Target, DNA replication complex GINS protein PSF3-like from Thoracicalcarea: MDLLNRSYTPDCFSLDDILASNANVTCKFLEDTPHLGFLDSSGQHENIPAEAKLELPLWLAHQLNVTTYKQIVSVRLPKLYRQTHRMMLDAGAEVVNLHSWGPHFYETGRHLVRLRHGEGPAMATSLVETLRSRLRPIMDASMNLTADDTSTMAASLDELERGLFSAGQLSMRRHERWIRRETEQIATDQNVLTYRKRKAAHMEE

Starting design, an 83-residue minibinder: GDDRRRRRRRRSDLDEVLAIELLEIVRDYFRPVLRDAKDDDDDDDNSERYRIYKEMFEDFAEVLIKFLGEDDAEVIRELLEEV

The predicted pose of the binder on its target:
């Protein structure tokens, strides 16, 4: 019944952010790196040799490149964020099933942009334009009080988009009385507003 | 002078741009109804249309603010001032 309830924005930890920042990326170490051998699950060496490829969580790849005076790792973008997929989004982001591609598509993309990869600007532009093109149908559907087909809309949405959809539904429920009255009042105002105001004041006894 | 208008905590330049642009998409969705309600000659507490659409905008903006790790009524206020 409540399709977005399980992906509802978490109360305390921003669960989507935690999941996205722990996503692994392939990192190639550019030089011999001392004292980080514990990152290699084999555990065979105290240091990481140059050209070693490890799967590291995004937050760690970011820290290695930001907190040091030079780039320590070269990051390989996951397939969903490479030029081929960006071109698919450019062609028609609104028809893409982002839930199938990756339910944390925007969150992971945001973290990848933080890695200062050479394609970072193109990736950031693609993320914004993707959401821009998909946002209006999502917000329109979320504020539609006839909710029988919400499961079809939500099925293609990434978790951020599901959060937006849920916010629209809750917002509409909170303001439902006012919105219904405004719709009825517009129809009435076109025909009888002036006469109704005077008549209503007269009958309030 | 003091025309520096950045109020946010330090973040990477690209990450900050992405956060702002996503919030602007939500504002732009509401911009026509907010401008129409604000241009009504009703400047008092009967600006109920403006208040309700502002609350709707804020409901969506809170999702993005939490997603981006921002804690910022200030960001919402700045976006509304551009309406």
């Amino acid at each position: 019944m409540d399709l977005l309830n399980r992906s509802y924005t978490p109360d305390c930890f921003s669960l989507d952010d935690i999941l996205a920042s722990n996503a692994n990326v392939t990192c190639k170490f550019l030089e011999d790196t001392p004292h980080l051998g514990f990152l290699d699950s084999s555990g065979q060496h105290e240091n990481i040799p140059a050209e070693a490829k490890l799967e590291l969580p995004l937050w760690l790849a970011h820290q290695l490149n930001v907190t040091t005076y030079k780039q320590i790792v070269s990051v390989r973008l996951p397939k969903l964020y490479r030029q081929t997929h960006r071109m698919m989004l450019d062609a028609g982001a609104e028809v893409v099933n982002l839930h199938s591609w990756g339910p944390h598509f925007y969150e992971t993309g945001r973290h990848l942009v933080r890695l200062r990869h050479g394609e970072g600007p193109a990736m950031a532009t693609s993320l914004v334009e993707t959401l821009r093109s998909r946002l209006r149908p999502i917000m329109d559907a979320s504020m539609n009080l006839t909710a029988d087909d919400t499961s079809t809309m939500a099925a293609s949405l990434d978790e951020l988009e599901r959060g937006l959809f849920s916010a629209g539904q809750l917002s509409m429920r909170r303001h439902e009385r006012w919105i219904r009255r405004e719709t009825e009042q517009i129809a009435t105002d076109q025909n009888v507003l002036t006469y109704r105001k005077r008549k209503a004041a007269h009958m309030e006894e | 002078g003091d025309d520096r208008r950045r109020r946010r905590r330090r973040r990477s330049d690209l990450d900050e741009v992405l956060a702002i642009e996503l919030l602007e998409i939500v504002r732009d969705y509401f911009r026509p109804v907010l401008r129409d309600a604000k241009d009504d000659d009703d400047d008092d507490d009967n600006s109920e249309r403006y208040r309700i659409y502002k609350e709707m905008f804020e409901d969506f903006a809170e999702v993005l603010i939490k997603f981006l790790g921002e804690d910022d009524a200030e960001v919402i206020r700045e976006l509304l001032e551009e309406v």

The site was a largely helical face of the target, with a hydrophobic stretch (Val128, Leu131, Met139, Met143, Leu160, Leu164), charged residues such as Glu107 and Arg110 at one end, and His175 and Trp178 at the other. The binder covered it mainly with its second and third helices. All structures and binding changes were computed, not measured in the lab.

## Variant 1: Leu18Asp + Asp28Glu

In the binder's second helix, Leu18 packed against target Val128, while Asp28 had no steady partner. The variant was predicted to bind less strongly than the working design, still the starting sequence. Asp18 remained against Val128 and Glu28 stayed free, but the pose shifted. A carboxylate on a hydrophobic surface was the likely cost, although neither swap was tested alone.

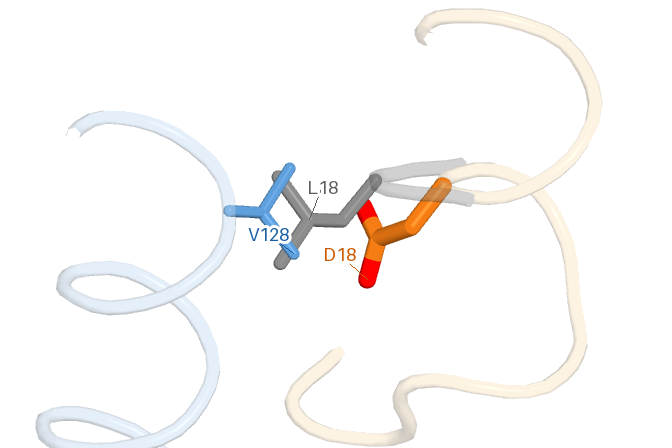
Leu18Asp beside target Val128, with the old binder laid onto the new pose (old side chain gray, new orange, target residues blue). The close-ups each come from a single predicted structure, whose polar contacts are dashed; the text goes by what most predictions agree on, which may be fewer bonds.

## Variant 2: Glu55Asp

Glu55, in the binder's third helix, packed on target His175 and hydrogen-bonded to it. With the swap introduced, modelled binding stayed about the same, and the working design stood. The shorter Asp55 kept the packing but lost the hydrogen bond, which therefore appeared dispensable.

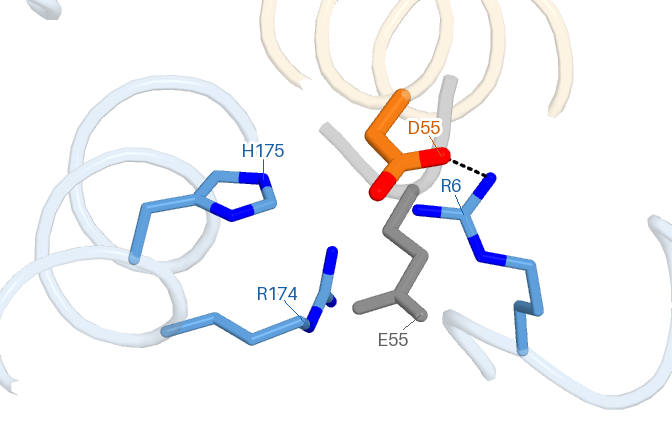
Glu55Asp with target Arg6, Arg174 and His175.

## Variant 3: Phe30Leu + Glu55Lys

Binder Phe30 rested on target Met139, and Glu55 on target His175. For this variant, the predicted strength of binding shrank. Leu30 made no steady contact, Lys55 moved to target Arg174, and the pose shifted. Either the smaller hydrophobe or a positive charge beside an arginine could have been responsible, and both swaps were dropped.

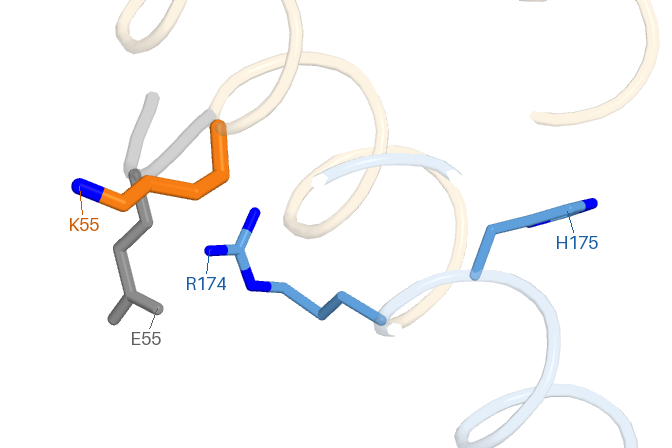
Glu55Lys with target Arg174 and His175.

## Variant 4: Leu22Phe + Phe30Asn

In the second helix, binder Leu22 packed on target Val128 and Leu131, and Phe30 on target Met139. By the model's reckoning, this variant was a weaker binder than the working design. Phe22 additionally reached target Tyr106, Leu127 and Leu160, while Asn30 had no steady partner. Crowding by the new ring or loss of the old one may have outweighed the wider contact.

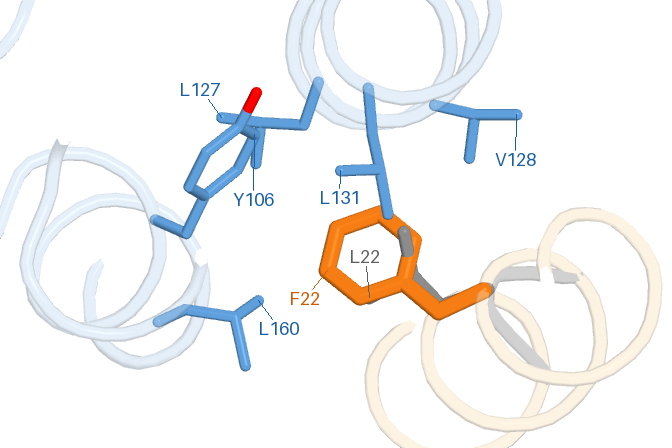
Leu22Phe among target Tyr106, Leu127, Val128, Leu131 and Leu160.

## Variant 5: Phe67Asp

Phe67, in the binder's third helix, lay against target Tyr106, Glu107, Arg110 and Leu160. With Phe67Asp, the modelled complex seemed just as tightly bound, and the swap was not retained. The pose shifted, and Asp67 gave up the packing to sit near the like-charged target Asp17. The contacts did not explain this tolerance, but the ring seemed inessential.

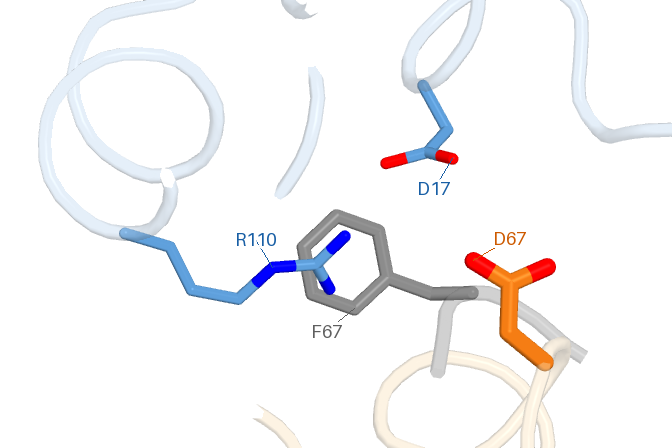
Phe67Asp with target Asp17 and Arg110, the old binder laid onto the new pose.

## Variant 6: Lys66Arg + Leu68Tyr

Nearby in the binder, Lys66 had no steady contact and Leu68 only grazed target Arg110. Predicted affinity matched that of the working design, which was kept. Arg66 remained free and Tyr68 packed on Arg110, while the pose shifted and binder Phe30 left target Met139. The gain and loss may have cancelled.

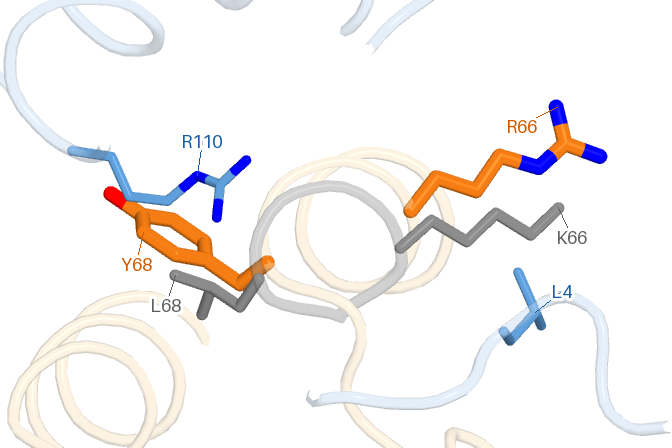
Lys66Arg + Leu68Tyr with target Leu4 and Arg110.

## Variant 7: Leu14Glu

Leu14, early in the binder's second helix, packed on target Val113. In the prediction, the variant seemed to bind about as strongly as the working design and did not replace it. Glu14 lay on target Pro121 instead, and binder Asp15 gained a salt bridge to target Arg114. This position was probably exposed enough to accept a charge.

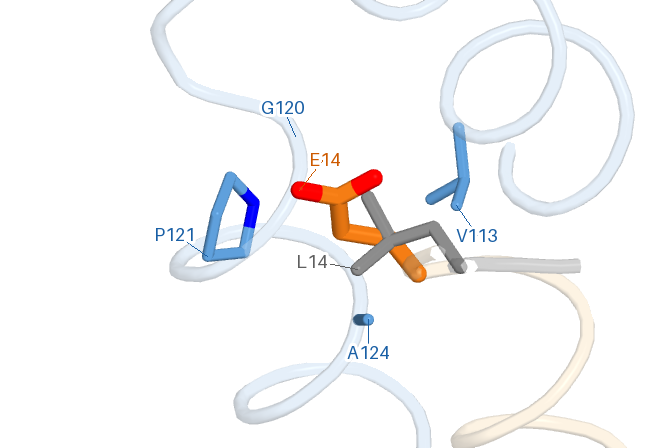
Leu14Glu with target Val113, Gly120, Pro121 and Ala124.

## Variant 8: Arg10Phe + Ser12Gly

Both positions lay in a binder loop, where Arg10 had no steady partner and Ser12 brushed target Arg114. Once the swaps were introduced, computed binding was essentially unchanged, as was the working design. Neither new residue engaged the target, suggesting that these positions contributed little.

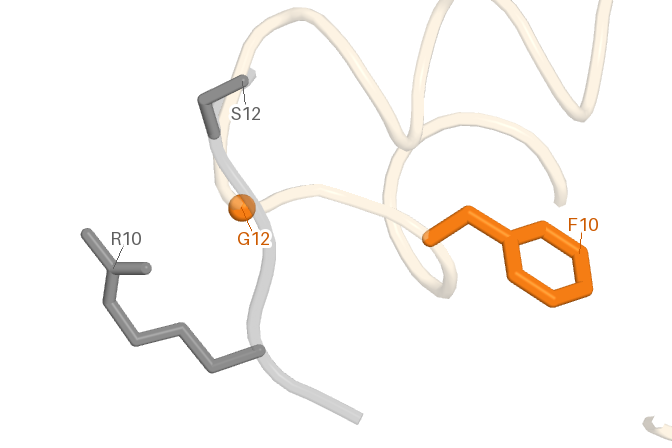
Arg10Phe + Ser12Gly, with the old binder laid onto the new pose and no target residue close enough to draw.

## Variant 9: Phe67Arg

This swap again replaced the binder ring that touched target Tyr106, Glu107, Arg110 and Leu160. The predicted strength of binding grew, and the variant became the working design. Arg67 still packed on Glu107 and Leu160 and added a salt bridge to Glu107. Arginine probably suited this spot by offering both a long aliphatic stem and a complementary charge, neither of which aspartate had.

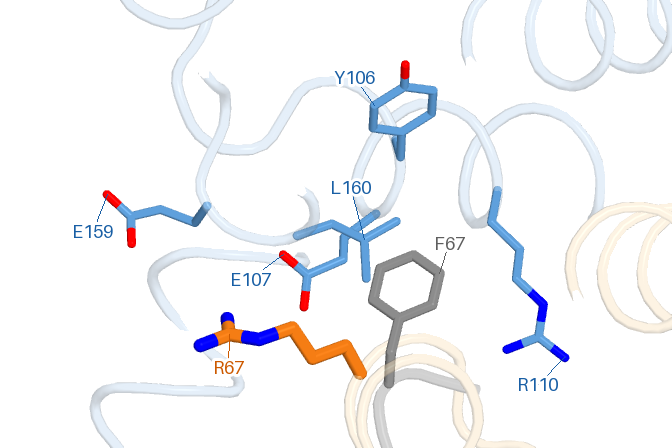
Phe67Arg with target Tyr106, Glu107, Arg110, Glu159 and Leu160.

## Variant 10: Ile25Leu + Glu78Asp

Binder Ile25, in the second helix, touched target Val128, Arg132 and Leu135; Glu78, in the fourth, had no steady contact. The model rated the variant a stronger binder than the working design, and both swaps were carried forward alongside Arg67. Leu25 packed on target Leu131 and Arg132, while Asp78 stayed free. Binder Leu18, Arg67 and Leu68 gained contacts with target Ala124, Glu159 and Leu160, respectively. Leucine may have seated the helix better, though its effect was not separated from that of Asp78.

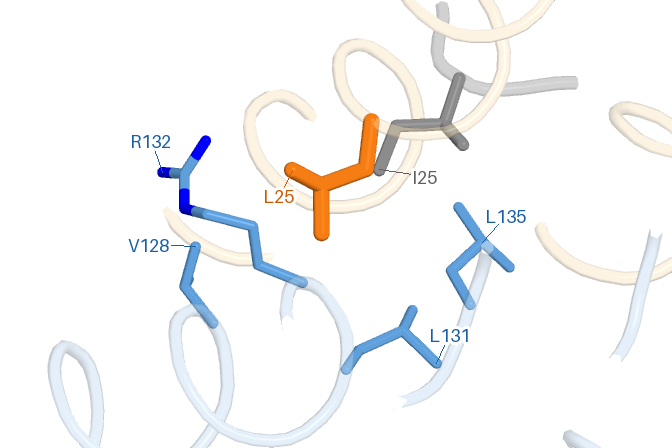
Ile25Leu with target Val128, Leu131, Arg132 and Leu135.

## Variant 11: Leu18Met + Ile52Leu

Binder Leu18 now touched target Arg110, Ala124 and Leu127, and Ile52, in the third helix, lay on target His175 and Trp178. With these swaps, the modelled complex seemed more loosely bound. Met18 kept the same partners, whereas Leu52 lost Trp178 and binder Met56 lost His175. Poorer packing at that end was a plausible cause, but Met18 could not be excluded.

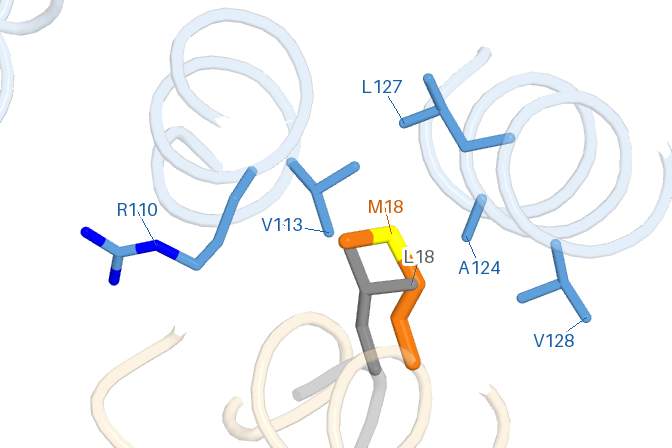
Leu18Met with target Arg110, Val113, Ala124, Leu127 and Val128.

## Variant 12: Leu25Val

Binder Leu25 packed on target Leu131 and Arg132. With valine there, predicted affinity decreased relative to the working design. Val25 touched target Arg132 and Leu135, and binder Tyr29 no longer packed on target Asp140. The short, β-branched side chain probably filled this space less well than leucine.

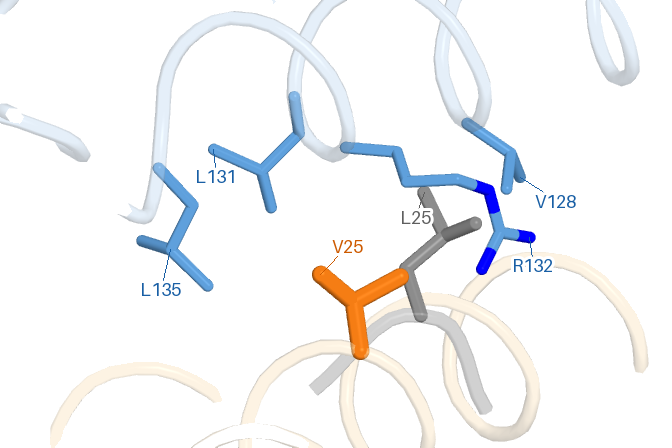
Leu25Val with target Val128, Leu131, Arg132 and Leu135.

## Variant 13: Leu22Met + Leu25Val

These binder leucines shared target Leu131, with Leu22 also on Val128 and Leu25 on Arg132. This variant appeared, in the model, to bind less strongly than the working design. Met22 extended to target Tyr106 and Leu127, and Val25 touched Leu131, Arg132 and Leu135, but binder Glu55 and Met56 stopped packing on target His175. The added reach evidently did not make up for valine.

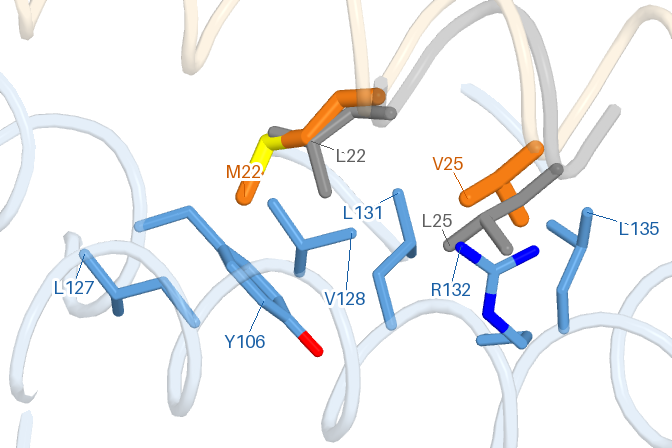
Leu22Met + Leu25Val with target Tyr106, Leu127, Val128, Leu131, Arg132 and Leu135.

## Variant 14: Asp15Pro + Glu55Gly

Asp15, in the binder's second helix, held target Arg110 through a salt bridge and a backbone hydrogen bond, and packed on target Arg114. Binder Glu55 lay on target His175. With both swaps introduced, predicted binding weakened sharply. Pro15 touched both arginines without those bonds, Gly55 barely reached the target, and the pose shifted. Proline and glycine both tend to destabilize helices, which may have compounded the lost contacts.

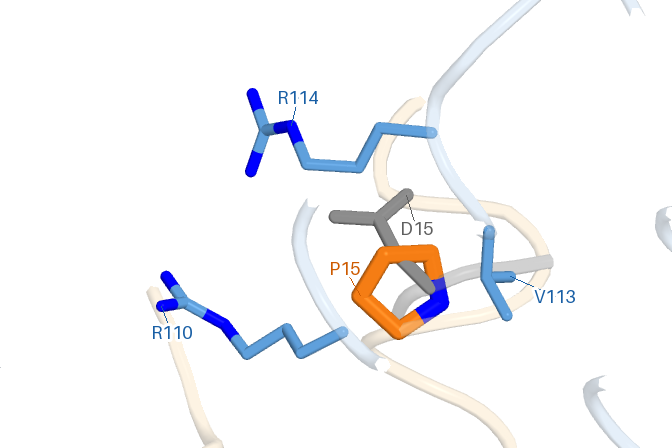
Asp15Pro with target Arg110, Val113 and Arg114.

## Variant 15: Asp15Lys

This swap reversed the charge of binder Asp15, the salt-bridge partner of target Arg110. The computed strength of binding fell. Lys15 lay against the like-charged Arg110 with neither the salt bridge nor the hydrogen bond, and the pose shifted. Repulsion in place of attraction was the likely reason.

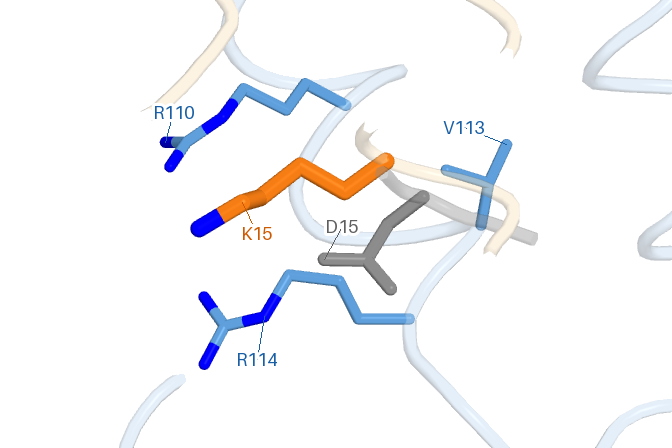
Asp15Lys with target Arg110, Val113 and Arg114.

## Final design and target preferences

The best design was variant 10, which carried Ile25Leu + Phe67Arg + Glu78Asp and was predicted to bind better than the start, with a confidently modelled interface.

Final sequence: GDDRRRRRRRRSDLDEVLAIELLELVRDYFRPVLRDAKDDDDDDDNSERYRIYKEMFEDFAEVLIKRLGEDDAEVIRDLLEEV

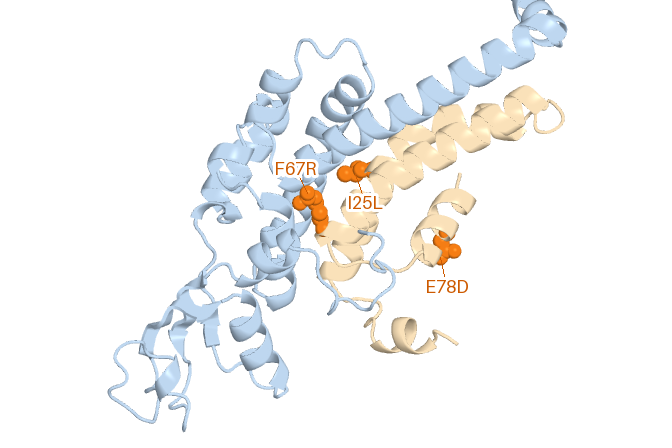
The final complex, with the target pale blue, the binder pale orange and the side chains that differ from the start as orange spheres.

The predictions favored a hydrophobic interface edged by complementary charges. The clearest preferences in the binder were aspartate at 15 facing target Arg110, arginine at 67 pairing with target Glu107 and Asp16, and leucine rather than valine at 25 against target Leu131 and Arg132. Leu18, Leu22, Phe30 and Ile52 also seemed worth keeping, although they were changed only in pairs. Binder Tyr29, Met56, Phe60, Val63 and Leu64 covered target Met139, Met143, Leu160 and Leu164, and binder Asp59 paired with target Arg174, but none of these was varied.

Binder positions 10, 12, 14, 66 and 68 tolerated the swaps tried, and 55 accepted either acid. The predictions disfavored lysine at 15 and, less certainly, a charge at 18, smaller residues at 30, lysine at 55, and proline or glycine in the contacting helices. Variants with longer or bulkier residues at 22 touched more of the target without any predicted gain.